Mutational analysis of a nanobody designed against a tautomerase from Halobacteria

Target sequence: MPLLTITTSADPPETRSFLAGVADRYADVMDSETRFLTVNLRRSDREDLWLGRADPEEPIVLLEADIREGRPADQRRTFALAFMQEVRDAWGVPEANMKVVFTEHEGSHLMGYDRIGGDWEP

Starting nanobody (both chains are numbered sequentially): QVQLVESGGGSVQAGGSLRLSCAASGRTRLIYAMAWFRQAPGKERENVAVINWKDGSTYYAESVKGRFTISRDNAKNTVYLQMNSLKPEDTAVYYCAASHIAYTGLPPESEFQYWGQGTQVTVSS

Modelled complex:
Amino acid sequence: MPLLTITTSADPPETRSFLAGVADRYADVMDSETRFLTVNLRRSDREDLWLGRADPEEPIVLLEADIREGRPADQRRTFALAFMQEVRDAWGVPEANMKVVFTEHEGSHLMGYDRIGGDWEP
Amino acid sequence: QVQLVESGGGSVQAGGSLRLSCAASGRTRLIYAMAWFRQAPGKERENVAVINWKDGSTYYAESVKGRFTISRDNAKNTVYLQMNSLKPEDTAVYYCAASHIAYTGLPPESEFQYWGQGTQVTVSS
């Protein structure tokens, strides 16, 4: 039941295929299925985002990943690095202008259609 | 979601050449780097060559520089290892590997998520 929220001031020309790619990569790296993923793209004006080291004229990309607890740190690291490389390559945003944060939740805190989430086992 | 199949292994005399192939299938758009590793009897698996998918940059272990060339055929999702001037020390099982991440250098095996079954290369004197 992961929820991946991307907030950006970038204006990319192709978003649907990019978001599908994010879902595919998450599912592969995290041993999950794309049918249980939500990827949400939120647009913000650049003036409404602040990242201290980013050039004010350059876009910012933030990823907040709300995931079930129990994922190994290596899987989280691999996904975060791959995500940032994909954004840099697809949208031209410098990696220095990105931030990725994982928030881990007990399975009972994640609800999908007709069920409460359970603990993840590898 | 990515499968790797090696081919091209075999026996060759010292000084000879061999070309290994690794065909990738499945969700190959997830690949940012591919590599060849090798493992000789009684030794640890070592990374011998890396190719990055986007910019085509390559990196080699010192022991194979100038003799081995890693390359890619984009149309076939296939990576090659051209091995020239082979030595008995090159005898090993060679493994193809793929990663979600691009690299500058030779990362360890723990950085790669997908692996082939390996192909034997034997170099006789």

All structures and binding effects are model predictions, and experiments might show otherwise.

The first variant, L30Y/Q113I, alters CDR1 and CDR3 of the starting design, the initial incumbent. L30 rests against target D24, R25 and D28 and hydrogen-bonds to R25 through the backbone, while Q113 only grazes target T78. The pair is predicted to be strongly damaging. No reliable binding pose emerges, possibly because tyrosine is too bulky for the leucine site.

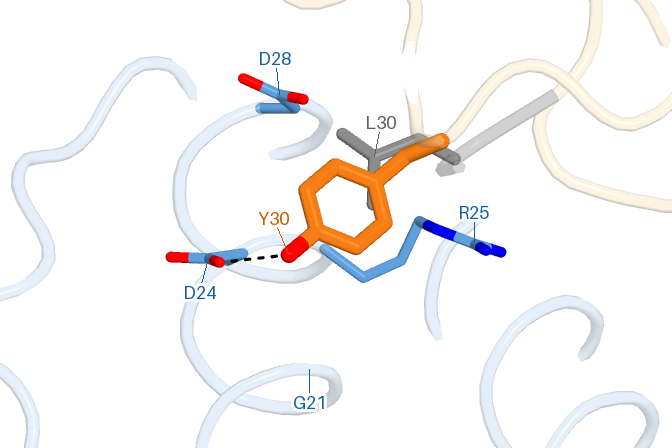
L30Y near target D24, R25 and D28, with the old side chain gray, the new one orange and target residues blue. Only one of the repeated predictions is pictured each time, with dashes for its possible hydrogen bonds; a bond that most other predictions lack is treated as absent in the text.

In Y32R/H100Y/A102S, the original Y32 (CDR1) lies against target Q85 and D89 and hydrogen-bonds to E86 and D89. In CDR3, H100 hydrogen-bonds to target R25 and touches V29, and A102 makes a backbone hydrogen bond to target Q85. The combination is predicted to be damaging. Its placement is uncertain, and no single mutation can be blamed.

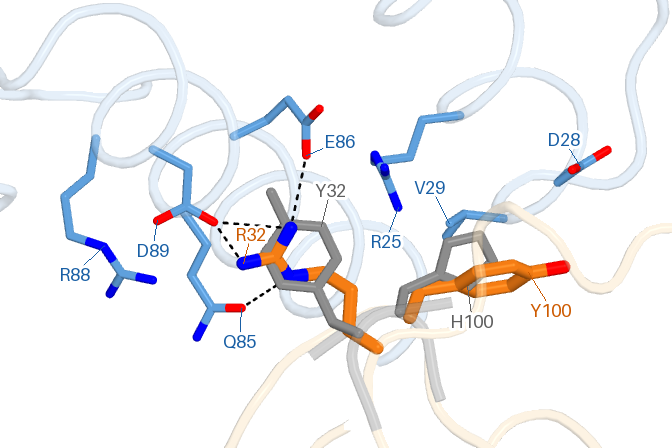
Y32R and H100Y with target R25, V29, E86 and D89.

L30Q/Y32F makes the leucine beside target D24, R25 and D28 polar and removes the hydroxyl that Y32 offers target E86 and D89. The predicted effect is severely damaging, with no dependable pose. Phenylalanine cannot hydrogen-bond to those carboxylates, and glutamine may fit less snugly than leucine.

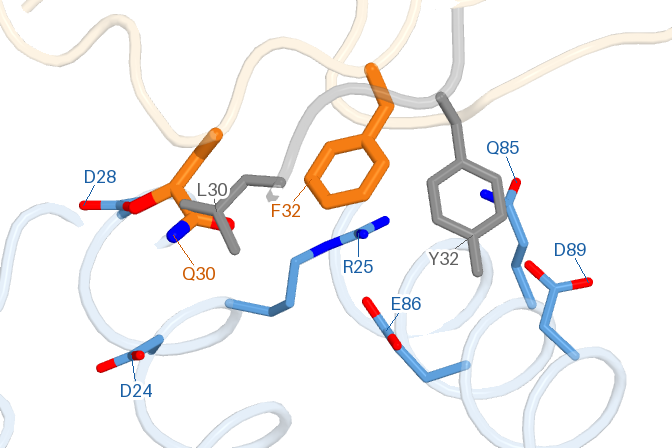
Y32F and L30Q with target D24, R25, D28, E86 and D89.

H100D/I101V/Y114I changes CDR3, where H100 meets target R25 and V29, I101 nestles against target T78 and L81, and Y114 leans on and hydrogen-bonds to target D28. This variant is predicted to be highly damaging. The complex is poorly defined, but aspartate could be repelled by target D28, and the smaller side chains may leave gaps.

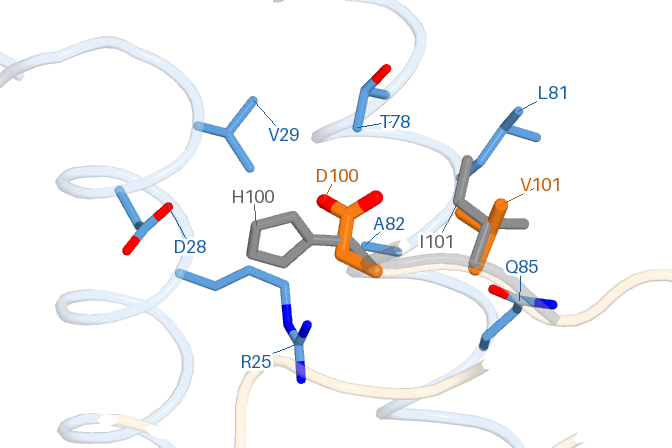
H100D and I101V, overlaid on the earlier pose, near target R25, D28, T78 and L81.

L30N/Y114F replaces two residues that both touch target D28, Y114 also through a hydrogen bond. It is predicted to be damaging and has no convincing pose. Loss of either leucine's nonpolar surface or the tyrosine hydroxyl could be responsible.

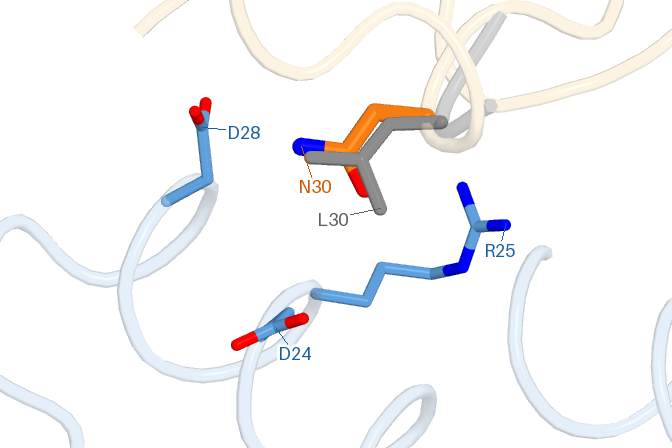
L30N, overlaid on the earlier pose, beside target D24, R25 and D28.

L30P/Y32F revisits L30, with its backbone bond to target R25, and Y32, which bonds to target E86 and D89. A strongly damaging effect is predicted, and the binding mode is unresolved. Proline lacks an amide hydrogen and may distort CDR1, adding to the loss of the hydroxyl.

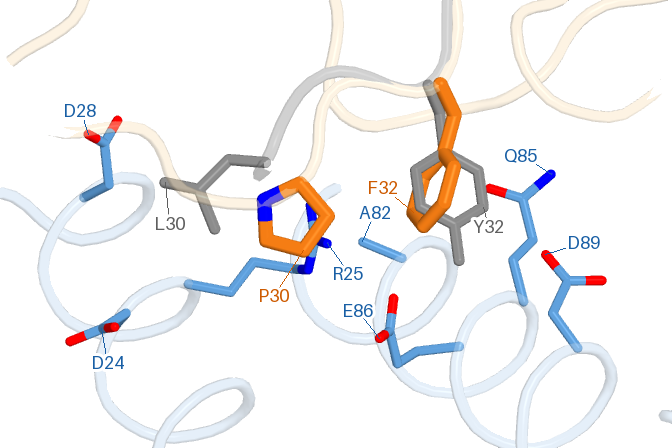
Y32F and L30P, overlaid on the earlier pose, with target R25, D28, E86 and D89.

Y32H/Q113T exchanges the tyrosine facing target Q85, E86 and D89 and the glutamine that skims target T78. The pair is predicted to be tolerated, with essentially no change, so the incumbent stays. H32 touches and hydrogen-bonds to target Q85 and E86, while T113 makes no lasting contact. H100 gains a hydrogen bond to target D28 and contact with T78. Histidine seems to preserve the polar role of position 32.

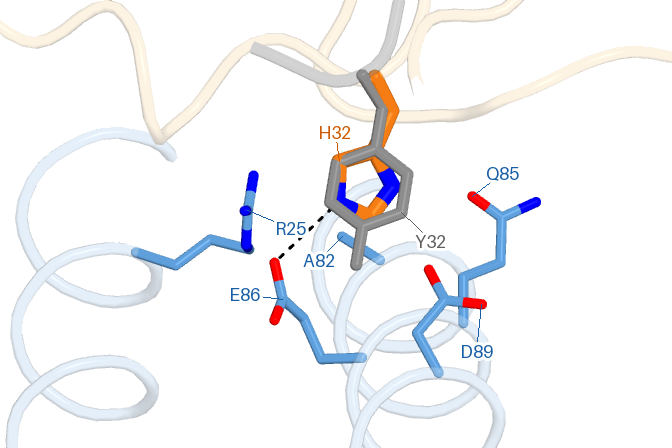
Y32H with target Q85, E86 and D89.

L30I/I101V/Y114R alters L30 and Y114, both next to target D28, and I101, next to target T78 and L81. The set is predicted to be very damaging, and no pose can be trusted. The aliphatic swaps are conservative, so exact shape may matter, although losing the ring at 114 could also explain the result.

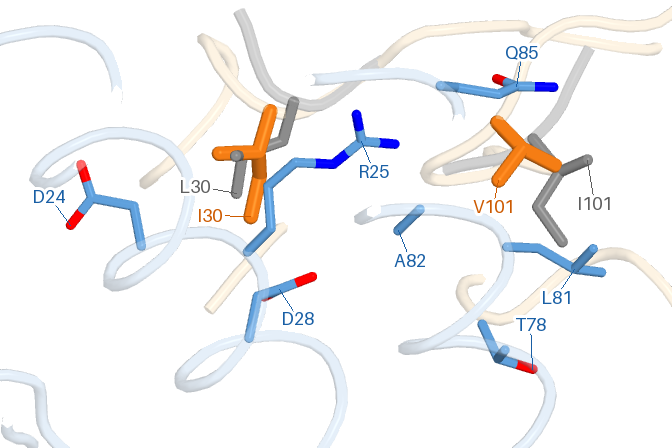
I101V and L30I with target D24, R25, D28, T78 and L81.

Y32R/H100W replaces the tyrosine bonded to target E86 and D89 and the histidine at target R25 and V29. The prediction is that this is severely damaging. Without a reliable pose the cause is uncertain, but tryptophan may be too large for the histidine's space.

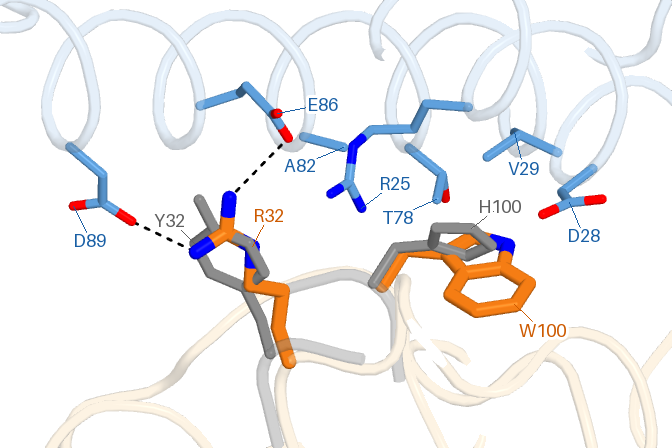
Y32R and H100W with target R25, V29, E86 and D89.

R27N/H100G removes the CDR1 arginine that forms a salt bridge with target D24, along with the histidine that bonds to target R25. It is predicted to be highly damaging and yields no settled complex. Asparagine carries no charge and glycine has no side chain, so both interactions are probably lost.

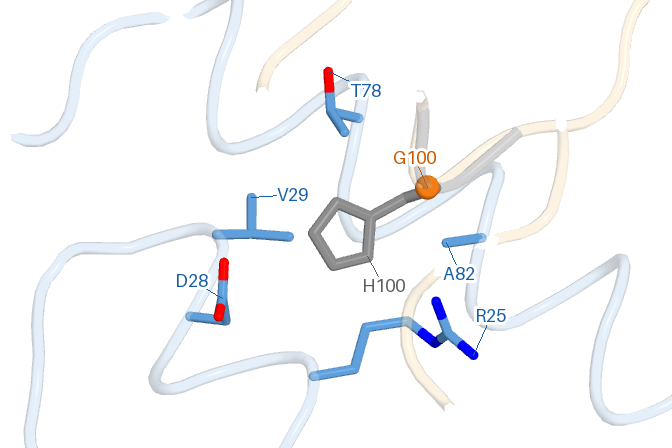
H100G, overlaid on the earlier pose, near target R25, D28 and V29.

Y32R/S110N pairs a mutation of the tyrosine at target Q85, E86 and D89 with one at a CDR3 serine that has no stable target contact. This variant is predicted to be strongly advantageous and becomes the incumbent. R32 forms salt bridges with target E86 and D89 and both touches and hydrogen-bonds to Q85, despite the like charges of target R25 and R88 nearby. N110 makes no steady contact. H100 adds a hydrogen bond to target D28 and contact with T78, while R27 fits less closely against target D24. Charge pairing is the likely source of the gain, though Y32R is never tested alone. In hindsight, the earlier Y32R variants may have suffered from replacing H100.

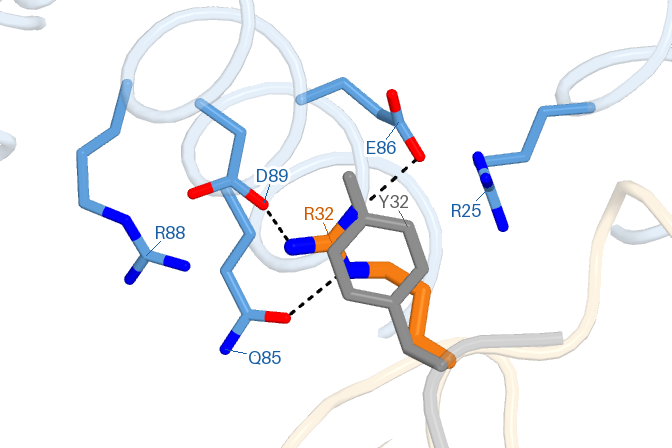
Y32R among target R25, Q85, E86, R88 and D89.

On this new background, R29H/L30K/Y114F changes the CDR1 arginine salt-bridged to target D24, the leucine against target D24, R25 and D28, and the tyrosine bonded to target D28. A severely damaging outcome is predicted, with no credible pose. Histidine is mostly uncharged, lysine may be repelled by target R25, and phenylalanine lacks the hydroxyl.

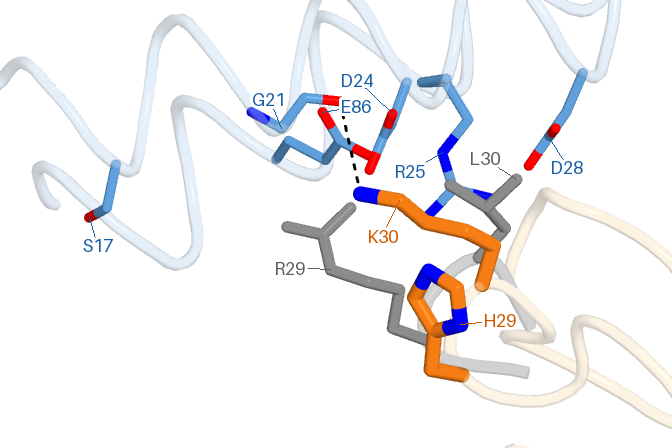
L30K and R29H with target D24, R25 and D28.

R32V/I101V puts valine in place of the arginine paired with target E86 and D89 and the isoleucine against target T78 and L81. It is predicted to be very damaging, leaving the pose undetermined. Valine at 32 is short and uncharged, so it presumably cannot engage the acidic patch.

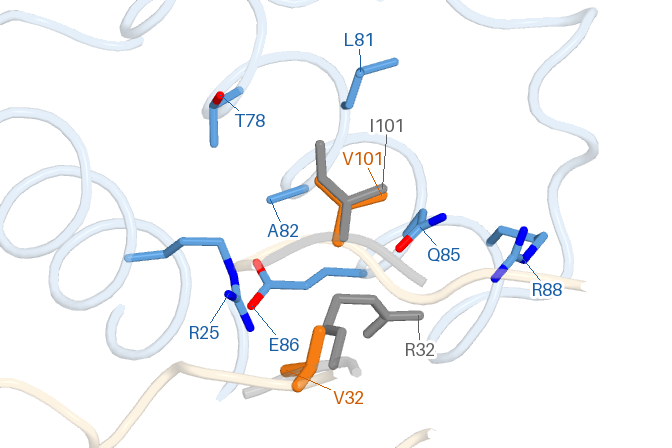
I101V and R32V with target T78, L81, Q85 and E86.

I101V/Y103R/E109A shortens the same isoleucine and changes two CDR3 residues that lack persistent target contacts. The result is predicted to be strongly damaging, again without a firm pose. Reduced contact with target T78 and L81 is a plausible cause, but the other mutations could disturb the loop.

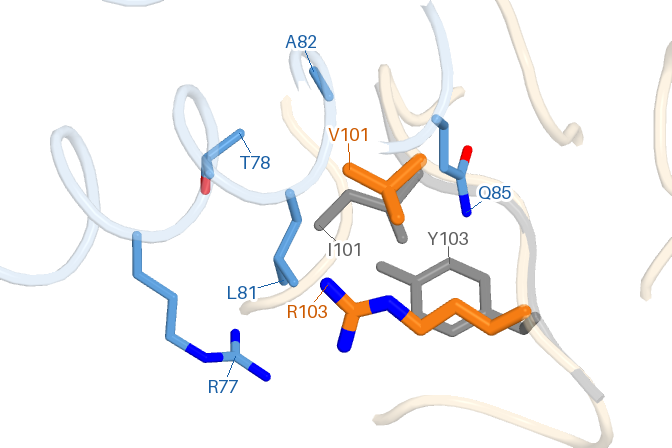
I101V and Y103R with target R77, T78, L81 and Q85.

I101T/A102P alters I101, at target T78 and L81, and its neighbor, whose backbone bonds to target Q85. Together they are predicted to be highly damaging, and the nanobody cannot be placed with confidence. Threonine offers less nonpolar surface, and proline may disrupt the backbone bond.

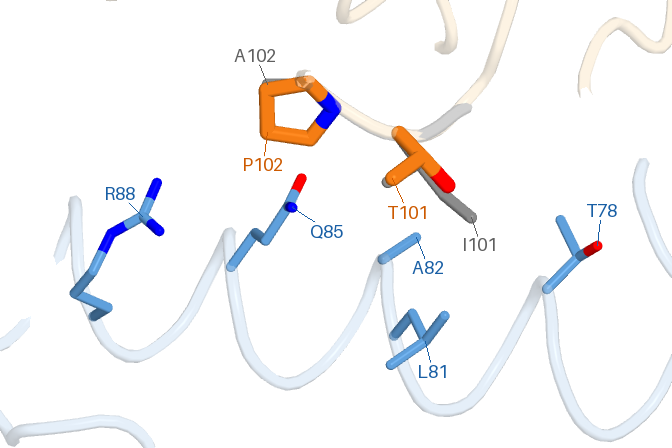
I101T and A102P, overlaid on the earlier pose, near target T78, L81 and Q85.

A33S/M34A/A102S changes two CDR1 residues with no steady target contact and the alanine whose backbone bonds to target Q85. The combination is predicted to be advantageous and becomes the incumbent. S102 keeps the backbone bond, and S33 and A34 still do not engage the target. I101 gains contact with target A82, K54 in CDR2 regains a salt bridge with target D89, and R27 bonds to the backbone of target D24. R32 loses its contacts with target Q85 but moves away from target R88. The loops may settle differently, though the contacts do not reveal which mutation helps.

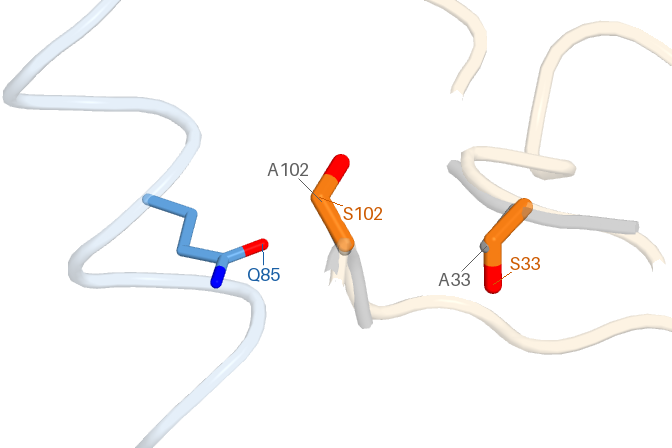
A102S and A33S shown with target Q85.

R32F/S102A/N110S replaces the arginine salt-bridged to target E86, and reverts both S102, backbone-bonded to target Q85, and the noncontacting N110. It is predicted to be severely damaging, with no reliable pose. Both reversions restore residues from well-defined complexes, which suggests that uncharged, nonpolar F32 is the main cause.

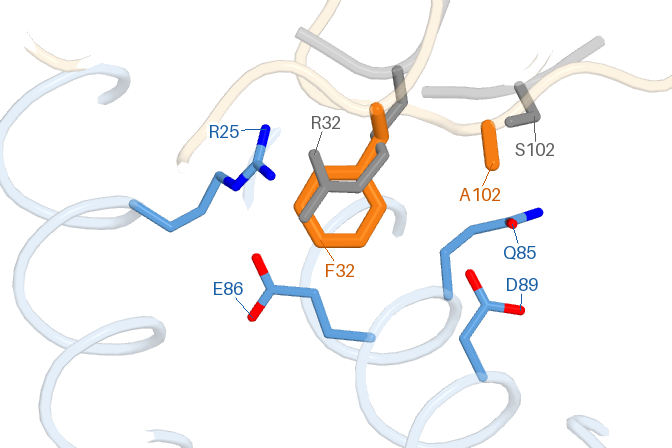
R32F and S102A with target R25, Q85, E86 and D89.

The best design overall carries Y32R/A33S/M34A/A102S/S110N. It is predicted to bind far better than the start, with moderate confidence in the modelled interface.

Final nanobody: QVQLVESGGGSVQAGGSLRLSCAASGRTRLIRSAAWFRQAPGKERENVAVINWKDGSTYYAESVKGRFTISRDNAKNTVYLQMNSLKPEDTAVYYCAASHISYTGLPPENEFQYWGQGTQVTVSS

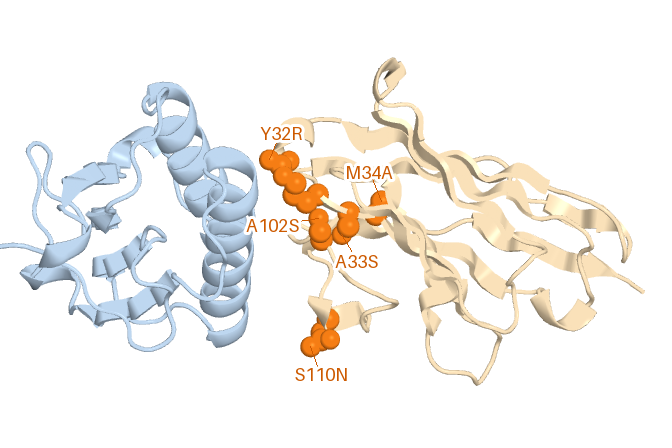
The final complex, with the target pale blue, the nanobody pale orange and side chains that differ from the start as orange spheres.

The predictions favor a nanobody that meets the acidic residues of the target's helices with positive charges and hydrogen-bond donors: R27 and R29 at target D24, R32 at target E86, K54 at target D89, and Y114 at target D28. Nanobody E111 supplies the opposite charge for target R77. Close fit comes from L30 against target D24, R25 and D28, H100 among target R25, D28, V29 and T78, and I101 against target T78, L81 and A82. A small residue at 102, alanine or serine, keeps the backbone bond to target Q85. The predictions argue against phenylalanine or valine at 32, proline in the contacting loops, and replacing L30, H100, I101 or Y114, even conservatively. Because every variant combines mutations, these preferences for individual positions remain inferences.